A phenylalanine on a helix near the C-terminus of the target, bacterial large ribosomal subunit protein uL23, offered a binder both an aromatic ring and a polar backbone. The nanobody (VHH) variants below were ranked against the surface around it. All structures and all changes in binding came from computation, not experiment.

Target sequence: MKLTNYDIIVRPVITEKTMNQMALRQYTFLVHPDANKSMIKRAIEDIFGVKVEDVKTINYQGKKKRVGMSFGKRPDYKKAIIKLAADSKGIEFFEGFGA

Starting nanobody: EVQLLESGGGLVQPGGSLRLSCAASGFTASWSFESWVRQAPGKGPEWVSGIDDDTDGTYYADSVKGRFTISRDNSKNTLYLQMNSLRAEDTAVYYCAKLLVTLGGGFKAYRGQGTLVTVSS

Predicted complex (target, then binder):
């Protein structure tokens, strides 16, 4: 399966914890569950023009829920914690977050 | 084309209040994170407050907690920042900033031109 950069990097995950981590040049994104660390690194570097030092991933199971008279399951999802290289620029949109 | 227009800035005395608005047009999105970022003269940008479209969760920098309130009116596609108990250190240009997930996937970041808030006696 061939995933584009925007299939891989779905959106940022923004909470008080993740915003505090941005001051340490760490960013958290919701990513495609089939994406591996190499795919995520390349996608982030391509999208934002930055250098990535490290990627950590966390897999989550989708929750079951009642949908009318039946059960559905929310899609599984994966989070990625991105650490930028020391000599990289930050992600421009998030400049000032965690300050 | 996406447009963000801030308004509501001005000169106000310490202890006063102002309400900033950010009218948005020209986009459709499945998710957004909408925020206010300020930049004082000679300083770098400082994030102030944000709201997550998915959860309606609101977030504030420690420097403004208890004094500022973020909200939005979806019928007018407008983001607000109510600023109370203003202090001289709140003097800055305030920018509306939005991160959007487009309907086709992918995301884009937008920032308006800013509105000046001056807190001075």
């Amino acid at each position: 399966m061939k995933l584009t950069n925007y299939d891989i990097i779905v959106r940022p995950v923004i909470t008080e914890k993740t915003m505090n981590q941005m001051a340490l040049r760490q960013y958290t994104f919701l990513v495609h569950p089939d994406a591996n660390k190499s795919m995520i690194k390349r996608a982030i570097e391509d999208i934002f023009g930055v250098k990535v030092e490290d990627v950590k991933t966390i897999n989550y199971q989708g929750k079951k829920k009642r949908v009318g008279m039946s059960f559905g399951k929310r899609p599984d999802y994966k989070k990625a914690i991105i650490k930028l290289a020391a000599d990289s620029k930050g992600i421009e949109f998030f400049e000032g977050f965690g300050a | 084309e996406v447009q963000l227009l801030e308004s509501g800035g001005g000169l106000v005395q310490p202890g006063g209040s102002l309400r900033l608005s950010c009218a948005a047009s020209g986009f459709t999105a499945s998710w957004s994170f909408e925020s206010w970022v300020r930049q004082a003269p000679g300083k770098g940008p400082e994030w102030v407050s944000g709201i997550d479209d998915d959860t309606d969760g609101t977030y504030y920098a420690d420097s403004v907690k208890g004094r500022f309130t973020i909200s939005r009116d979806n019928s007018k596609n407008t983001l607000y920042l109510q600023m109370n108990s203003l202090r001289a250190e709140d003097t800055a240009v305030y920018y509306c900033a939005k991160l959007l997930v487009t309907l086709g996937g992918g995301f884009k970041a937008y920032r308006g031109q800013g509105t000046l808030v001056t807190v001075s006696s």

Residues are numbered sequentially along each chain, without an antibody numbering scheme. In the starting model, that phenylalanine, target F93, lay against L99 and A109 of the binder's CDR3, while F107 in the same loop met target Y6, I9 and F48. In CDR1, W31 covered target R11 and P12, and F33 covered target I14 and F97. Framework W47 and CDR2 Y59 shared target M19, and binder D54 and K65 formed salt bridges with target R11 and E16, respectively.

Each step applied substitutions to the working design, meaning the best variant up to that point.

## Step 1: Y110F

Predicted status of Y110F: affinity retained from the starting design. Neither side chain at this CDR3 position made steady contact with the target, so the tyrosine hydroxyl apparently had no interaction there to lose. The substitution was not kept.

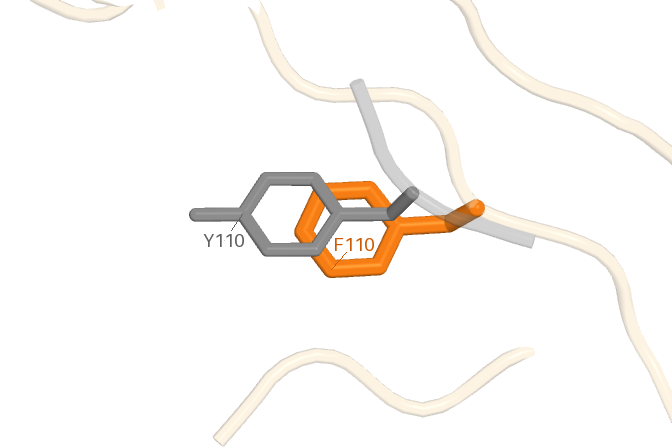
Y110F, with the old side chain gray and the new one orange; target residues, blue in these close-ups, are too distant to appear. These views use one predicted model apiece and draw its polar contacts as dashes; some don't hold up in repeat predictions, and the text doesn't count them.

## Step 2: T102G

Computed against the working design, T102G came out flat for binding. This CDR3 threonine had no lasting partner on the target, and neither did glycine. Removing a side chain can loosen a loop, but no clear cost or benefit appeared, and T102 stayed.

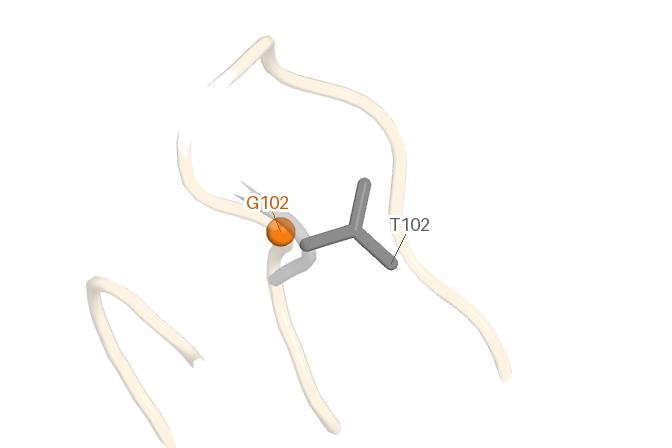
T102G, with no target residue near enough to draw.

## Step 3: V101S

V101S was expected to leave binding about as it was. In CDR3, valine had rested against target R11, whereas the smaller, polar serine only grazed V10 and R11. Binder A97 meanwhile gained contact with target F93. Either the changes offset each other or the valine contact was worth little. V101 was retained.

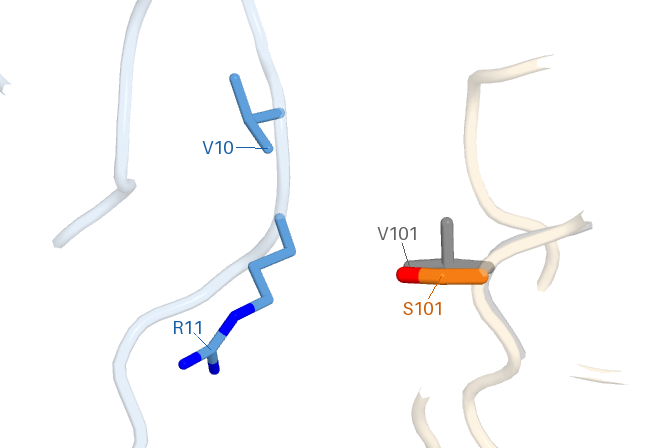
V101S beside target V10 and R11.

## Step 4: L99F and Y110F

The predicted affinity conferred by L99F with Y110F trailed that of the working design. L99 had fitted against target P12 and F93, and the variant could not be placed reliably on the target. Because Y110F alone had been neutral, L99F was the likely cause, perhaps because a rigid ring was too bulky for the space. Both were dropped.

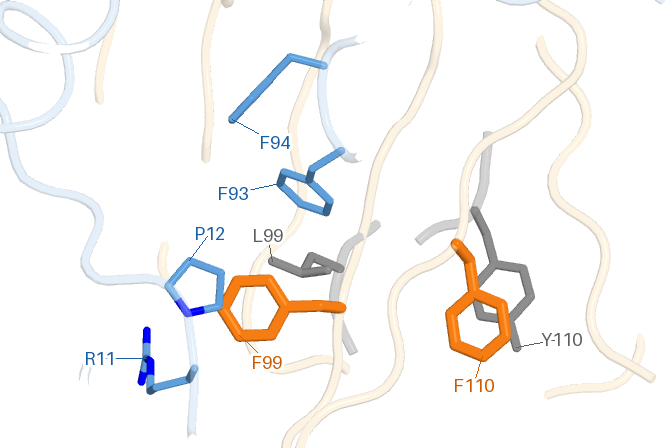
L99F and Y110F with target R11, P12, F93 and F94.

## Step 5: L103P

Modelled status of L103P: affinity essentially unchanged. Neither leucine nor proline engaged the target consistently, although binder F107 picked up a contact with target R11. CDR3 seemed to tolerate proline's restricted backbone here, but the extra contact brought no clear advantage, and the working design stood.

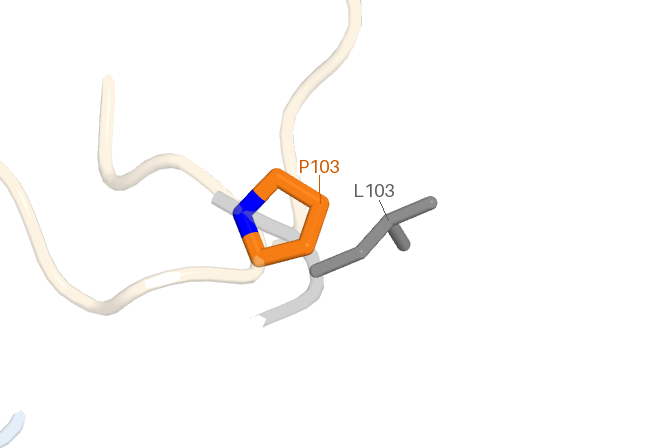
L103P, with no target residue within drawing range.

## Step 6: Y110M

The computed outcome of Y110M was flat for binding. Methionine, like the tyrosine it replaced, found no regular partner on the target. With two aromatic residues and a flexible one ranking alike, position 110 appeared to contribute little to recognition. Tyrosine remained.

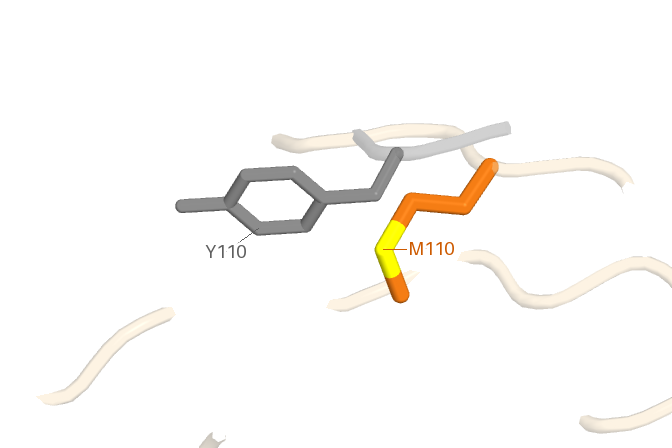
Y110M, with no target residue close enough to show.

## Step 7: L99E

L99E was expected to weaken binding greatly. It put a carboxylate where leucine had lain against target P12 and F93, and no trustworthy bound arrangement emerged. Burying a negative charge among nonpolar groups and backbone carbonyls strips away its water with little compensation, a plausible reason for the loss. The variant was discarded.

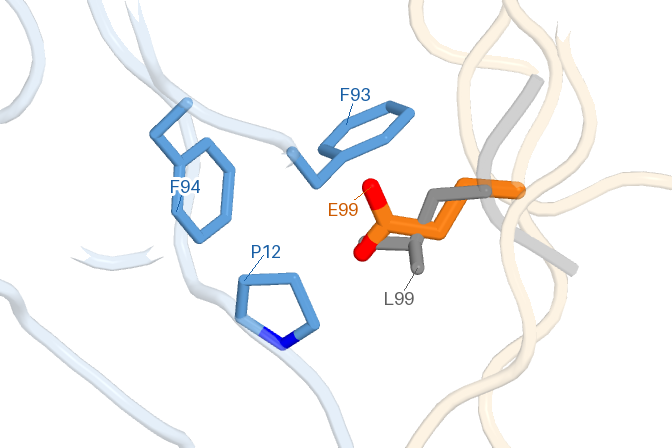
L99E laid onto the earlier design's pose, with target P12, F93 and F94.

## Step 8: L99K

The predicted affinity conferred by L99K exceeded that of the working design. Where leucine had touched target P12 and F93, lysine lay along F93 and F97 and hydrogen-bonded to the F93 backbone. Binder W31 gained contact with target F93 and binder W47 packed against target G96, while binder A109 lost its contact with F93.

Lysine probably suited this spot because its hydrocarbon stem could rest on aromatic rings while its amine donated a hydrogen bond to a carbonyl. The side chains of leucine, phenylalanine and glutamate offered no such donor. L99K entered the working design.

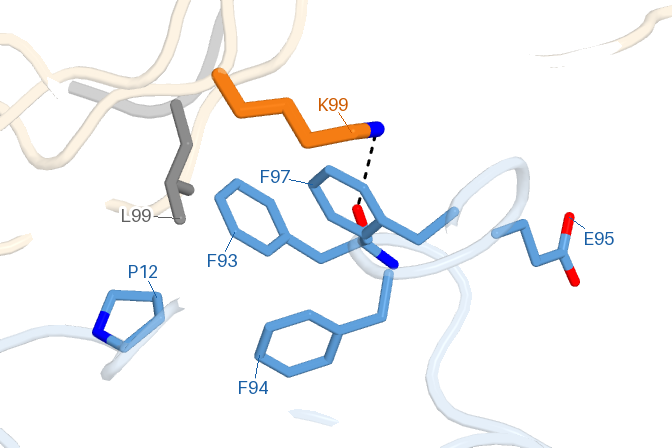
L99K among target P12, F93, F94, E95 and F97.

## Step 9: K108E

Predicted status of K108E: affinity improved over the working design. Both residues at this CDR3 position merely brushed target F93, and binder F107 lost its contact with target Y6, so the contacts did not explain the gain. The charge reversal may have acted through longer-range electrostatics or loop shape. K108E was carried forward with L99K.

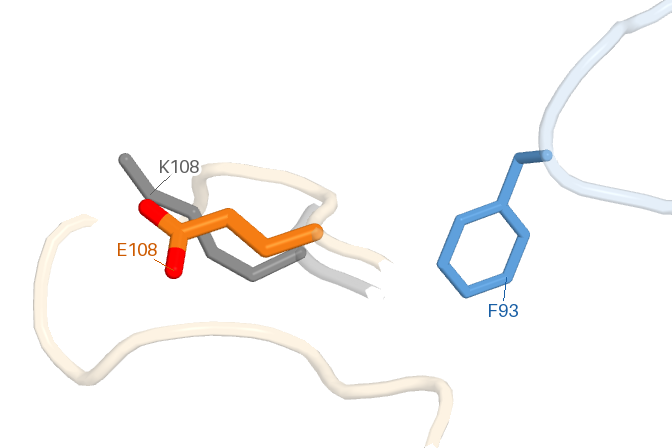
K108E next to target F93.

## Step 10: G106Y and F107I

Computed against the working design, G106Y with F107I was strongly negative for binding. G106 had only skimmed target Y6, but F107 by now sat in a hydrophobic patch formed by target I9, P12, F29, I47, F48 and F93. The variant had no dependable docked position. Isoleucine may have filled the patch poorly, or tyrosine may have distorted a glycine-rich turn; the step could not separate the two. Neither was kept.

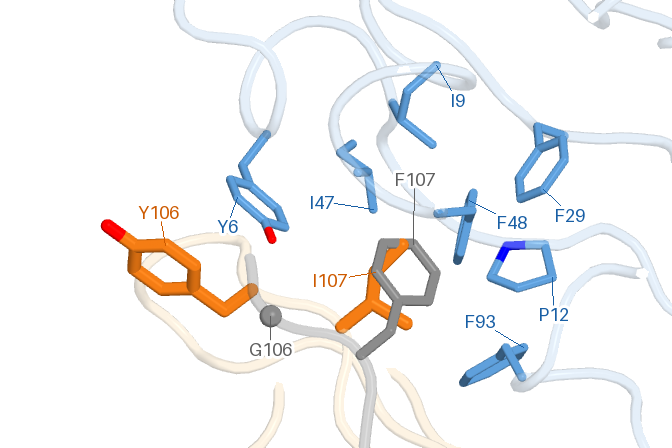
G106Y and F107I with target Y6, I9, P12, F29, I47, F48 and F93.

## Step 11: K99R and E108Y

K99R with E108Y was expected to weaken binding. In the working design, K99 now hydrogen-bonded to the backbones of target F93 and E95 and lay against F93 and F97, and arginine reproduced all of this. Y108, like glutamate, made only glancing contact with target F93. The visible loss was between binder F107 and target F29, which could not be assigned to either substitution. K99 and E108 stayed.

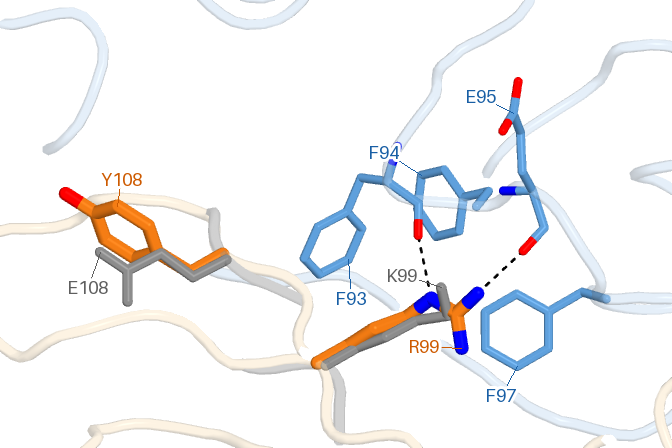
K99R and E108Y with target F93, F94, E95 and F97.

## Step 12: D53L and D56G

The modelled affinity conferred by D53L with D56G exceeded that of the working design. Neither CDR2 position held a steady target contact before or after, leaving no direct explanation. Removing two negative charges around binder D54 might have settled the loop that presented it to target R11. Both substitutions were carried forward, with their separate contributions unknown.

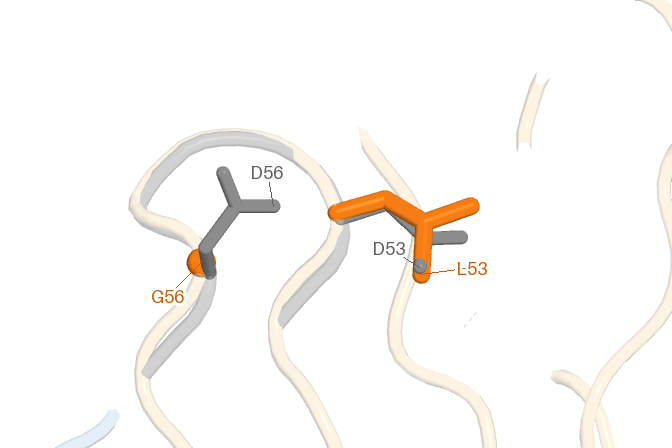
D53L and D56G, with no target residue near enough to appear.

## Step 13: W47Q and G104W

Predicted status of W47Q with G104W: affinity diminished versus the working design. Framework W47 had spread across target M19, G96 and G98, whereas glutamine lay against F97 instead. In CDR3, position 104 scarcely reached target Y6 as either glycine or tryptophan.

Elsewhere, binder Y59 lost its hydrogen bond to the target I14 backbone and its contact with T15, binder K99 lost its bond to the target E95 backbone, and binder D62 came near the like charge of target E16. Losing the broad indole ring could have shifted the interface, though G104W could not be excluded as a cause. The pair was set aside.

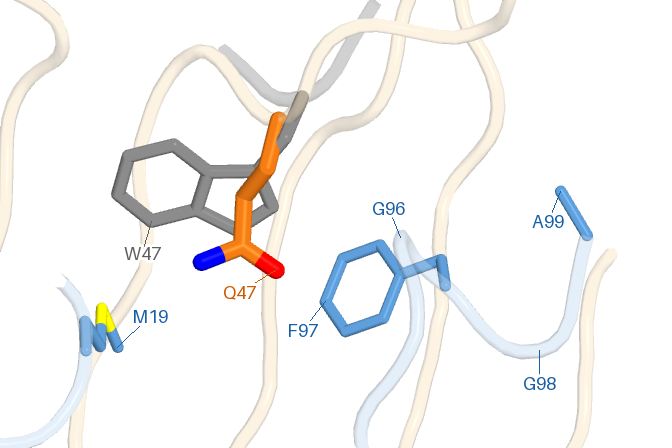
W47Q with target M19, G96, F97, G98 and A99.

## Step 14: G106R

Computed against the working design, G106R was flat for binding. Glycine's marginal contact with target Y6 gave way to an arginine with no stable partner. Position 106 could thus accept at least one large residue, which hinted, without proof, that F107I had been the costlier part of step 10. G106 was retained.

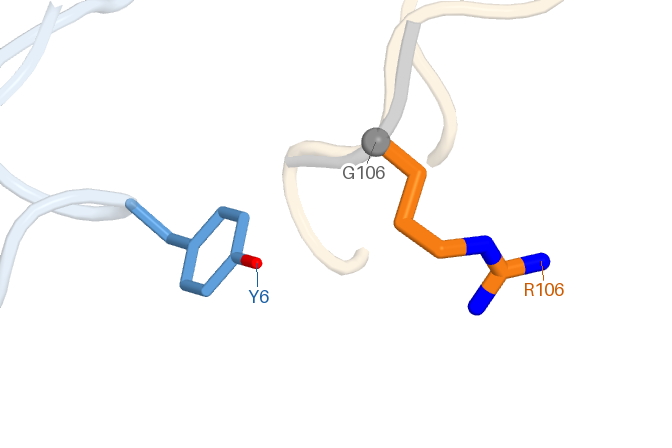
G106R near target Y6.

## Step 15: F33Y and E108L

F33Y with E108L was expected to weaken binding sharply. F33 in CDR1 had nestled against target I14 and F97, while E108 had hardly touched target F93, and the variant yielded no convincing complex. A hydroxyl forced into a nonpolar contact could have been costly, but so could losing the glutamate favored in step 9. Both substitutions were rejected.

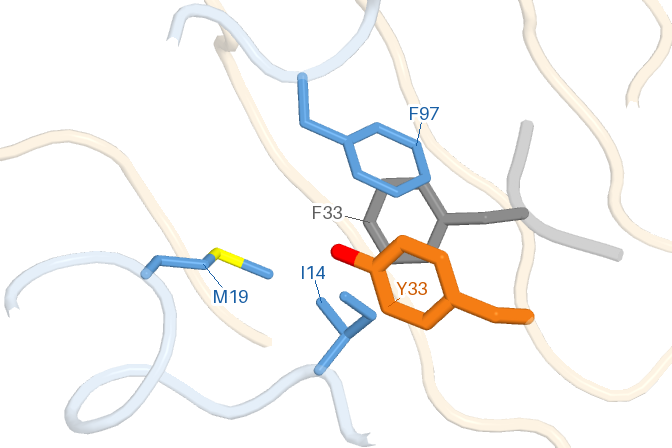
F33Y with target I14, M19 and F97.

## Step 16: G105T

The predicted affinity conferred by G105T trailed far behind that of the working design. Glycine and threonine each just grazed target Y6, so contacts did not account for the drop. Glycine can adopt backbone angles that a branched threonine resists, and CDR3 may have needed that freedom to position F107. G105 stayed.

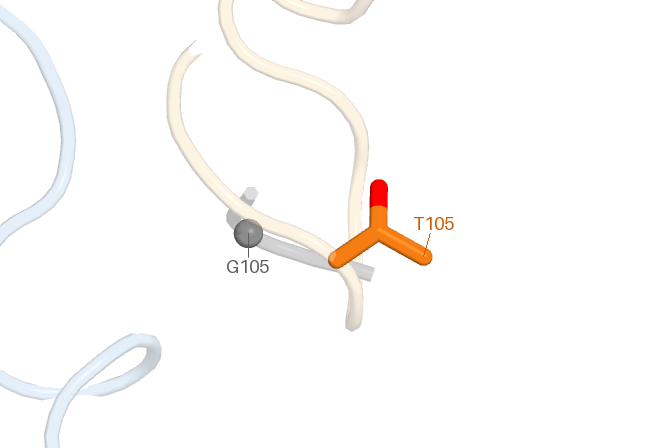
G105T, with the old binder laid onto the new pose and no target residue close enough to draw.

## The final design and what the target favored

The best design carried D53L, D56G, L99K and K108E. It ranked far above the start in predicted binding, and its interface was modelled with moderate confidence.

Final nanobody: EVQLLESGGGLVQPGGSLRLSCAASGFTASWSFESWVRQAPGKGPEWVSGIDLDTGGTYYADSVKGRFTISRDNSKNTLYLQMNSLRAEDTAVYYCAKKLVTLGGGFEAYRGQGTLVTVSS

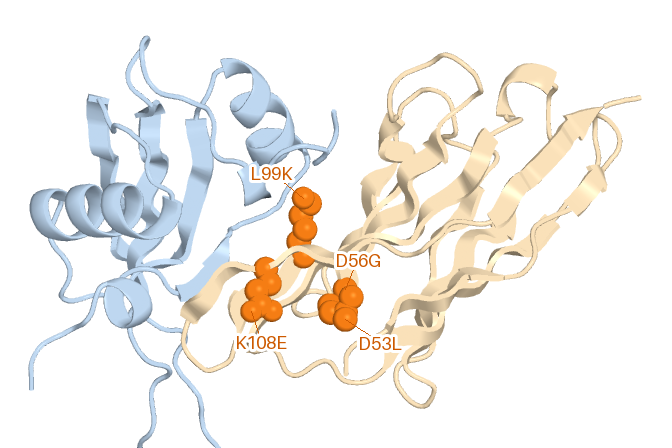
The whole final complex, with the target pale blue, the binder pale orange and the side chains that differ from the start as orange spheres.

The predictions favored a binder that covered the target's nonpolar surface with aromatic side chains. F107 occupied the patch around target F29, F48 and F93, W31 spanned target R11, P12, I14 and F93, F33 met target I14 and F97, and W47 lay over target M19, G96 and G98. Variants that replaced F33, W47 or F107 all ranked lower, although each carried a second substitution.

At binder position 99, the predictions preferred lysine, a long, flexible hydrogen-bond donor that could lie along target F93 and F97 and reach the backbone of F93 and E95. Further polar contacts, never varied here, joined binder D54 to target R11, K65 to target E16, and Y59 to the target I14 backbone. Glutamate at 108 and the pairing of L53 with G56 were also favored, despite little or no direct contact.

The changes to avoid, by these predictions, were an acid or a bulky ring at binder position 99, threonine in place of G105, and probably any loss of fit among the interface aromatics. Binder positions 101, 102, 103, 106 and 110 tolerated the single substitutions tried but gained nothing clear from them.